Our target is a PilZ domain-containing protein from an Acidobacteriota bacterium. The sequence, which may cover just one domain, is: MTAPAPKRSSRSRRRFPRYQLDIRIVVHVFRAGVNSTVWGRSTVIGQEGIGGTLTGDLEVGEVVGLEFTLPLSRQPTKLRAIVRYKNGFQYGLEFLAMDAMQREAIRRACGILPLSS

We begin with a helical minibinder of 92 residues: QKELIEEIAREMMELFFEFIKKNRKEWKKLSKKDRKKVLKLPKKFIKEFKKNGKKFYKKLIKKVRKVKDPLLRQWLMIMLIFIDPLSDRLDQ

Here is the predicted structure of the unmutated complex.
Amino acid sequence: MTAPAPKRSSRSRRRFPRYQLDIRIVVHVFRAGVNSTVWGRSTVIGQEGIGGTLTGDLEVGEVVGLEFTLPLSRQPTKLRAIVRYKNGFQYGLEFLAMDAMQREAIRRACGILPLSS
Amino acid sequence: QKELIEEIAREMMELFFEFIKKNRKEWKKLSKKDRKKVLKLPKKFIKEFKKNGKKFYKKLIKKVRKVKDPLLRQWLMIMLIFIDPLSDRLDQ
């Protein structure tokens, strides 16, 4: 397997900072034809994803629906995400297939949030 | 007023105990002392919510996030997630 092709982007902006964000999140899980809901609270958000505590048992690599309301937004953000890490009940989720409005909403929210370590 | 609060607490505890049953192995990793701390959180929340409202809930979340022991912190946060919908009802 070959390495992915390099992306053309600003070198100084390859890393995405993480910001502190404490909001409720809802995760929509679809397994074996069954739709279920897992509740959670975020800890951090960045342009590429969100991390938090979830009341469910998800698997790394699982694609789920996410729903949450960002600061500066009046409507919930609904998007798909993939589980990237799991440690106990702490999860990291990477956003998938965002449209331009969703990316901008996340960028705006991050602009007013404190940096995480 | 008291009857509503007791009903809400009972409903939340039923959901939390269902979560414990599904995650018994992880629950047993907590010490007996720490399990008691998690189980006492709803009563503390209700008492302080009557006194201080939503401002207390925000402070409680911050306190839980500062707990040093990661296992205890995760379980306290799980309990807070179950309290989230009940806090909305109490705000009525």

The site lies mostly on the target's strands, which offer the charged Asp22, Arg24 and Arg41, the aromatic Trp39, and small or polar residues such as Gly40, Ser42, Thr43, Thr53 and Asn87. Loops add Thr55 and Phe89. Every swap we look at is made in the binder.

Keep in mind that the structures and the changes in binding are all computed, and none has been checked by measurement.

## Mutant 1: Arg65Gly

We start in helix 4 with Arg65Gly, and the predicted effect on affinity is detrimental. The arginine lies against the target's Asp22, forms a salt bridge with it, and hydrogen-bonds to Thr43 and the backbone of Ser42. Glycine keeps none of this. Those bonds apparently outweigh the cost of sitting near the target's positive Arg41, so we keep the starting design.

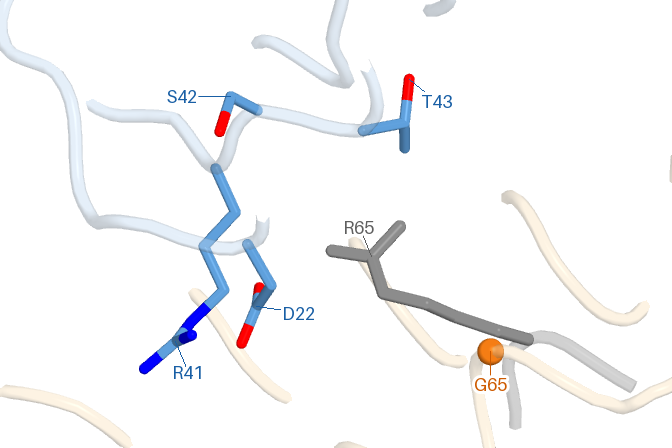
Arg65Gly beside the target's Asp22, Arg41, Ser42 and Thr43, with the old side chain in gray, the new in orange and the target in blue. Each close-up shows one of several predicted models, with close polar atoms joined by dashes; the text counts only contacts that most of the models share.

## Mutant 2: Ile78Pro

Per the model, Ile78Pro, in helix 5, probably impairs recognition severely. Isoleucine rests on the target's Thr53, Thr55 and Phe89, and with proline there is no reliable placement of the binder. Proline lacks the backbone hydrogen that a helix needs, so it may distort the helix as well as giving up that packing.

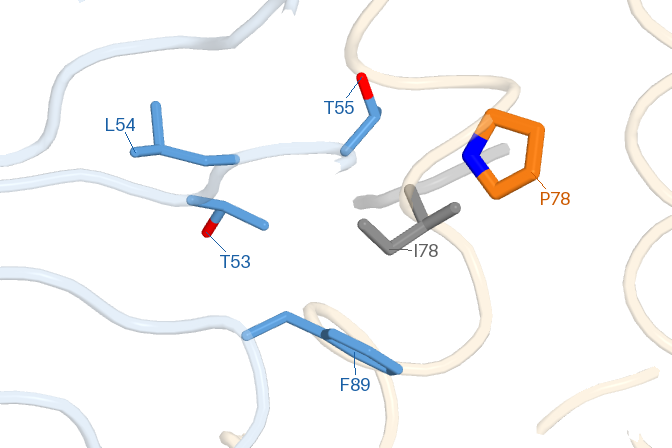
Ile78Pro laid onto the earlier design's pose, with the target's Thr53, Leu54, Thr55 and Phe89.

## Mutant 3: Phe82Ala

One turn along, Phe82Ala is expected to bind less avidly than the best design so far. The ring covers the target's Thr55, which alanine cannot reach. The binder's Met77 also loses its packing on Arg41, and Asp84 its packing on Arg24, suggesting that the ring helps seat the whole helix.

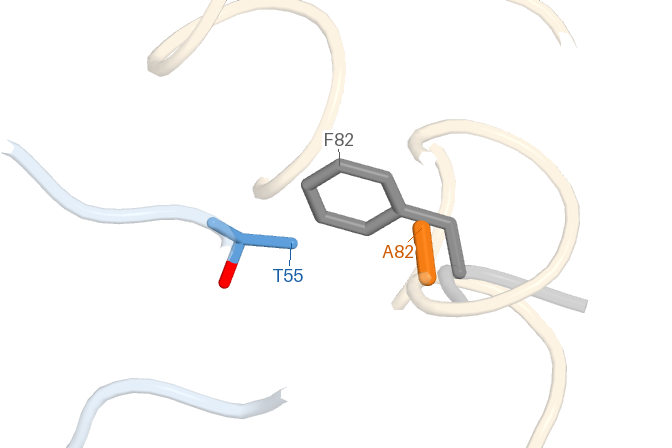
Phe82Ala and the target's Thr55.

## Mutant 4: Phe19Ala

Now to helix 1 and Phe19Ala, where the computed effect on affinity is strongly detrimental. Phenylalanine touches both Thr55 and Phe89 on the target, and alanine touches neither. The binder's Glu26, Arg65 and Met77 lose packing too, although Ile61 finds the target's Arg41. The ring seems to be an anchor on which distant contacts depend.

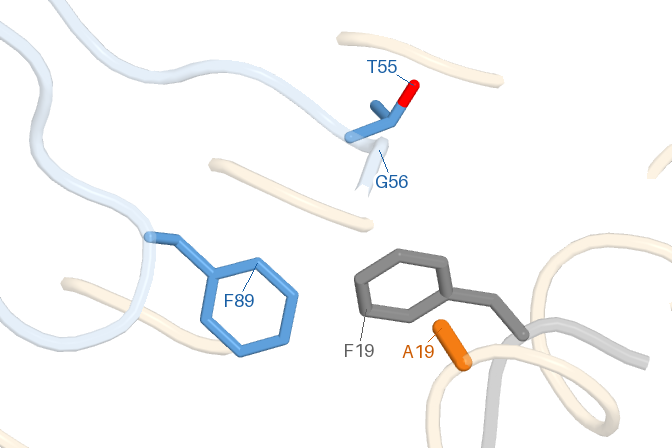
Phe19Ala near the target's Thr55, Gly56 and Phe89.

## Mutant 5: Gln74Tyr

Back in helix 5, the model says Gln74Tyr probably does serious harm to recognition. Glutamine lies against the target's Phe89 and hydrogen-bonds to the backbone of Asn87 and Phe89. With tyrosine, no convincing complex emerges. Presumably a rigid, bulky ring cannot meet that backbone as a slender amide does.

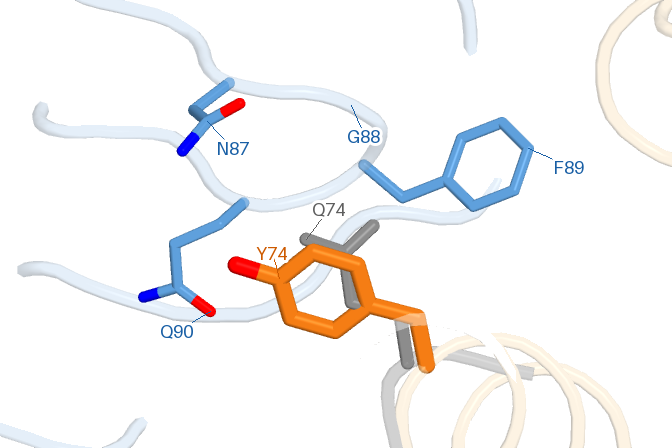
Gln74Tyr beside the target's Asn87, Gly88, Phe89 and Gln90.

## Mutant 6: Ile81Gly

Ile81Gly is predicted to bind far less avidly than the best design so far. This isoleucine sits in the middle of the site, against the target's Trp39, Gly40, Arg41, Thr53 and Thr55. The glycine mutant cannot be docked with confidence, plausibly because it leaves a central hole and loosens helix 5.

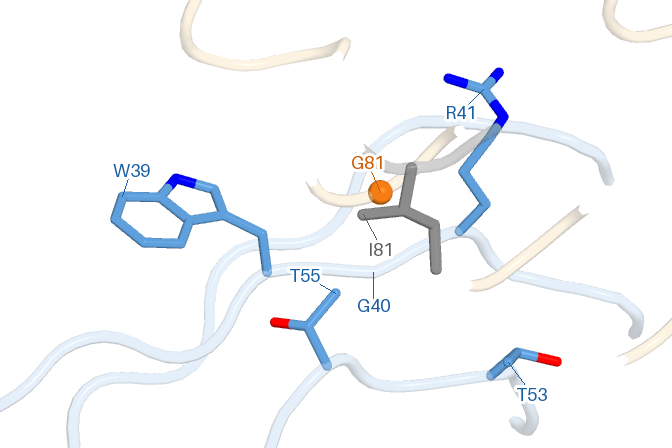
Ile81Gly among the target's Trp39, Gly40, Arg41, Thr53 and Thr55.

## Mutant 7: Phe19His, Glu26Leu, Arg65Lys

Take Phe19His, Glu26Leu and Arg65Lys together, and the modelled effect on affinity is detrimental. Histidine keeps both phenylalanine contacts and adds a hydrogen bond to the target's Thr55 backbone. Leucine meets Phe89 as glutamate did, and the binder's Phe82 gains Trp39. Lysine, though, only grazes Asp22, without arginine's salt bridge or hydrogen bonds. Positive charge alone may not suffice there, but we cannot separate the swaps.

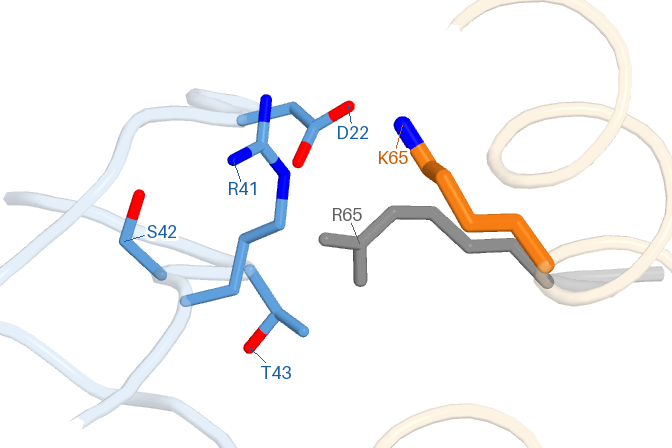
Arg65Lys with the target's Asp22, Arg41, Ser42 and Thr43.

## Mutant 8: Met77Phe, Ile81Leu, Ser87Val

Met77Phe, Ile81Leu and Ser87Val, all in helix 5, probably weaken recognition greatly, according to the model. Phenylalanine keeps methionine's contacts with the target's Arg41 and Thr53. Leucine trades packing on Trp39 for a hydrogen bond from its backbone, and valine loses serine's faint touch on Arg24. Meanwhile, the binder's Arg65 loses its packing on Asp22 and its bond to Ser42. Perhaps reshaping the center shifts the binder, though no single swap can be blamed.

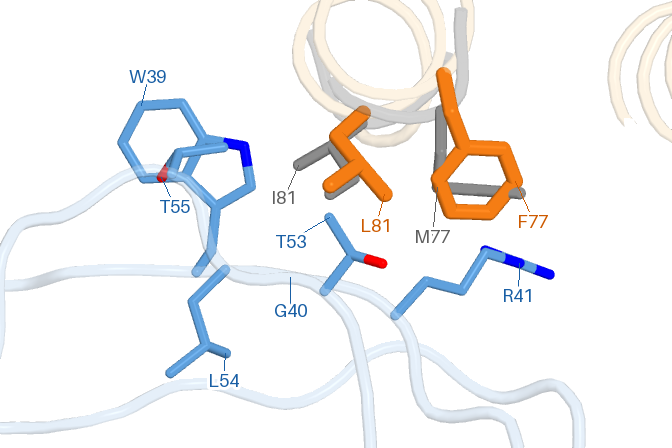
Ile81Leu and Met77Phe against the target's Trp39, Gly40, Arg41, Thr53, Leu54 and Thr55.

## Mutant 9: Arg65His, Ile78Phe, Ile81Tyr

With Arg65His, Ile78Phe and Ile81Tyr, we expect much less avid binding than with the best design so far. The model finds no trustworthy pose, so we have no new contacts to inspect. The rings may crowd the surface around the target's Thr53 and Thr55 where the isoleucines fit, and histidine is a short substitute for the arginine that reaches Asp22.

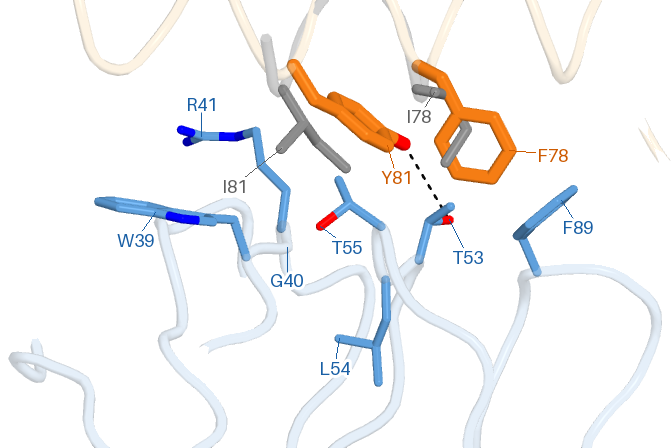
Ile81Tyr and Ile78Phe with the target's Trp39, Gly40, Arg41, Thr53, Leu54, Thr55 and Phe89.

## Mutant 10: Pro85Val

For Pro85Val, in helix 5, the predicted effect on affinity is strongly beneficial. Proline makes no lasting contact, whereas valine settles against the target's Trp39. The binder's Ile61 also gains Arg41, while Glu26, Arg65 and Asp84 shed some packing. The gain could come from covering the tryptophan, from a more regular helix without proline, or both. This becomes the best design so far, and we build on it.

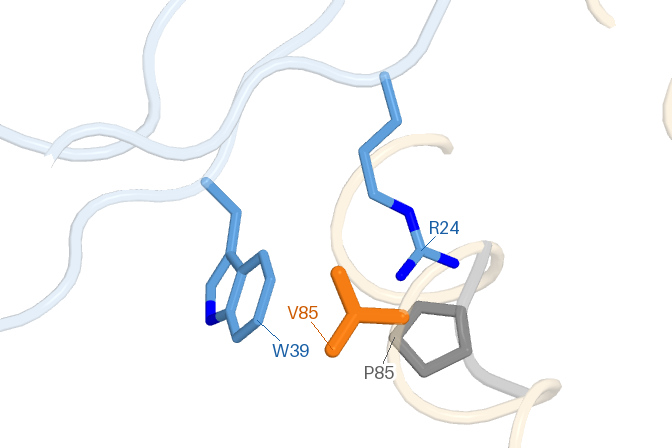
Pro85Val near the target's Arg24 and Trp39.

## Mutant 11: Gln1Asn, Trp75Phe, Met79Leu

Per the model, Gln1Asn, Trp75Phe and Met79Leu together probably enhance recognition. Positions 1 and 79 have no stable target contact before or after. At 75, the smaller ring lies on the target's Phe89 as tryptophan did, and the binder's Glu26 regains that same partner. The fit around Phe89 may be better, but we cannot credit any one swap. All three go forward with Val85 in our new best design so far.

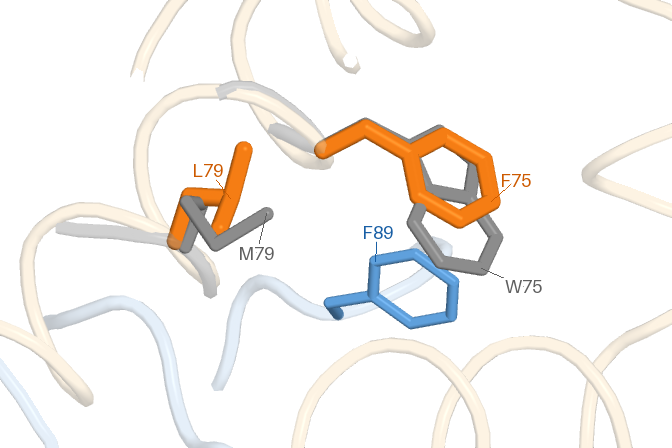
Trp75Phe and Met79Leu, shown with the target's Phe89.

## Mutant 12: Arg65Trp, Phe75Ala, Asp84Ser

The combination of Arg65Trp, Phe75Ala and Asp84Ser is predicted to bind far less avidly than the best design so far. It removes the arginine that pairs with the target's Asp22, a ring on Phe89, and the aspartate that forms salt bridges with Arg24 and Arg41. No dependable pose remains, and any of these losses could contribute.

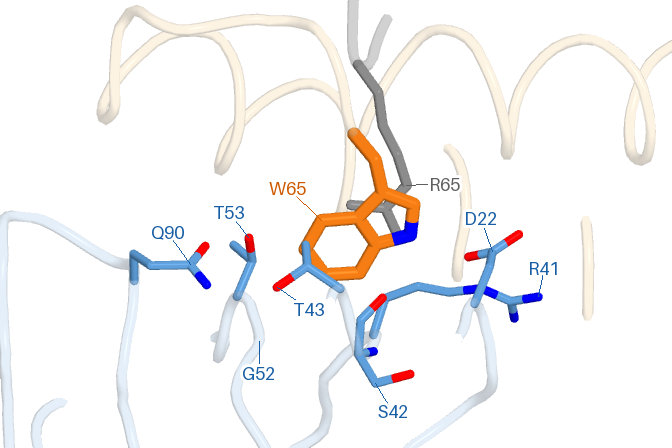
Arg65Trp laid onto the earlier design's pose, near the target's Asp22, Arg41, Ser42, Thr43 and Thr53.

## Mutant 13: Phe19Trp, Arg65Gln, Val85Ala

Next come Phe19Trp, Arg65Gln and Val85Ala, whose computed effect on affinity is strongly detrimental. Tryptophan keeps the target's Thr55 and Phe89 and adds a hydrogen bond to the Thr55 backbone. Alanine still touches Trp39, now joined by the binder's Phe82. The clearest loss is at 65, where neutral glutamine just brushes Asp22, without the salt bridge or the Ser42 bond. That makes it a suspect, though the other swaps may matter too.

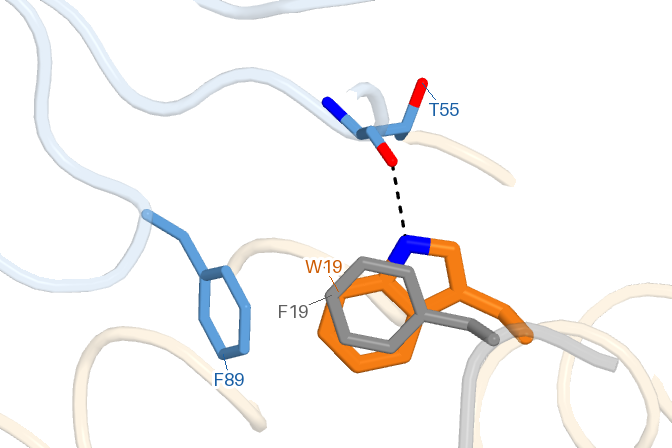
Phe19Trp against the target's Thr55 and Phe89.

## Mutant 14: Ile78Pro

We return to Ile78Pro, now in the best design so far, and the model says it probably impairs recognition severely. Isoleucine's packing on the target's Thr53, Thr55 and Phe89 again gives way to an uncertain pose. The accumulated swaps evidently cannot make up for a proline here.

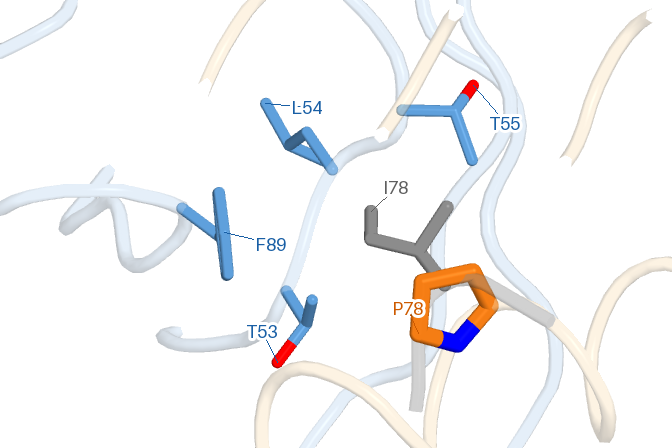
Ile78Pro with the target's Thr53, Leu54, Thr55 and Phe89.

## Mutant 15: Arg35Gln

Arg35Gln, in helix 3, is expected to bind about as well as the best design so far. Neither residue engages the target, so this charge appears dispensable for the interface. The swap is not carried forward.

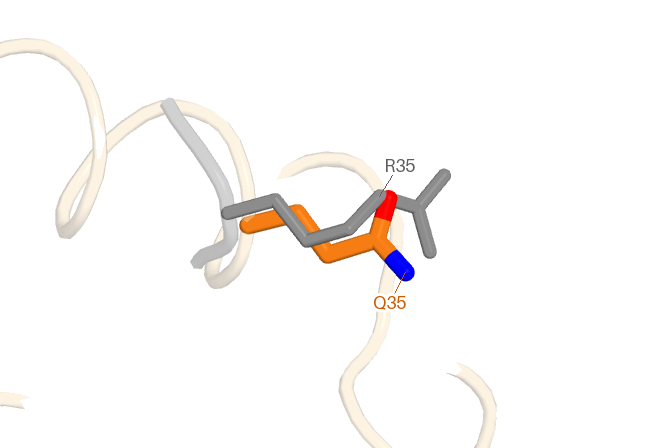
Arg35Gln, with no target residue close enough to be drawn.

## Mutant 16: Phe19Tyr, Tyr57Asn, Lys58Glu

For Phe19Tyr, Tyr57Asn and Lys58Glu, the predicted effect on affinity is strongly detrimental. In helix 4, position 57 loses a glancing contact with the target's Arg41, and 58 stays clear of the target. Tyr19 keeps Thr55 but loses Phe89. The binder's Asn23 lets go of Phe89 too, and Gln74 loses its bonds to the target's backbone. New packing of Phe82 on Trp39 and Val85 on Arg24 seems not to compensate. The added hydroxyl might disturb the Phe89 region, but it is never tested alone.

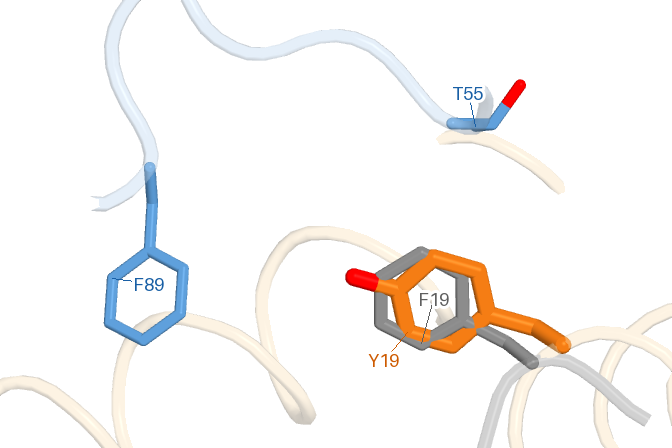
Phe19Tyr beside the target's Thr55 and Phe89.

## Mutant 17: Phe56Ser

Per the model, Phe56Ser, in helix 4, probably leaves recognition intact. Neither side chain holds on to the target. The neighboring Tyr57 gains a hydrogen bond to the target's Arg41, yet that brings no clear benefit, so Phe56 stays.

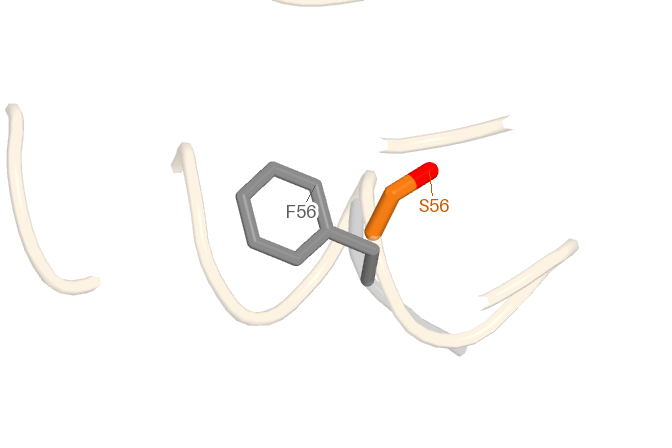
Phe56Ser, with no target residue near enough to show.

## Mutant 18: Asn23Tyr, Met77Trp, Ile78Gln

With Asn23Tyr, Met77Trp and Ile78Gln, binding is predicted to be far less avid than for the best design so far. Asn23, in a loop, touches the target's Phe89, Met77 touches Thr53, and Ile78 touches both, along with Thr55. The mutant has no credible pose. Extra bulk, or a polar amide in place of hydrophobic packing, could be responsible.

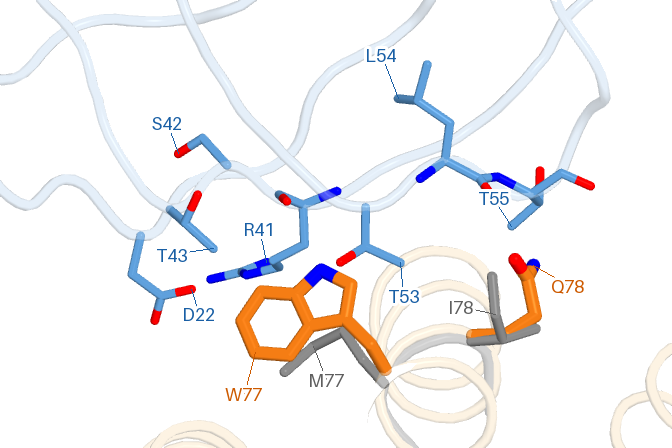
Met77Trp and Ile78Gln laid onto the earlier design's pose, near the target's Arg41, Thr43, Thr53, Leu54 and Thr55.

## What this target wants

Our overall best is mutant 11, carrying Gln1Asn, Trp75Phe, Met79Leu and Pro85Val. It has a confidently modelled interface and is predicted to bind far better than the start. Here is its sequence: NKELIEEIAREMMELFFEFIKKNRKEWKKLSKKDRKKVLKLPKKFIKEFKKNGKKFYKKLIKKVRKVKDPLLRQFLMILLIFIDVLSDRLDQ

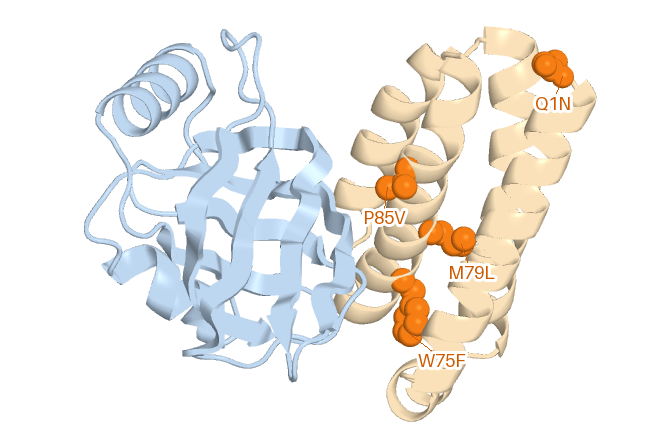
The final complex, with the target pale blue, the binder pale orange and the side chains that differ from the start as orange spheres.

So what do the predictions favor? At the center, they favor a helix with branched hydrophobic side chains: Ile78 and Ile81 over the target's Thr53 and Thr55, and Val85 on Trp39. Phe19 and Phe82 add rings on Thr55. Around the target's Phe89, they favor Phe19 again, an aromatic residue at 75, and the amide of Gln74 bonding to the target's backbone.

At the edges, they favor complementary charges, with Arg65 facing the target's Asp22. Asp84 pairs with Arg24 and Arg41, and Asp88 with Arg24, though neither aspartate is tested alone.

They argue against proline at 78 or 85, glycine at 81, tyrosine at 74, and trimming Phe19 or Phe82 to alanine. Every mutant that replaces Arg65 or puts a ring at 77, 78 or 81 also fares worse, though mostly alongside other swaps. Binder positions 35 and 56, which make no steady contact with the target, appear to leave room for change.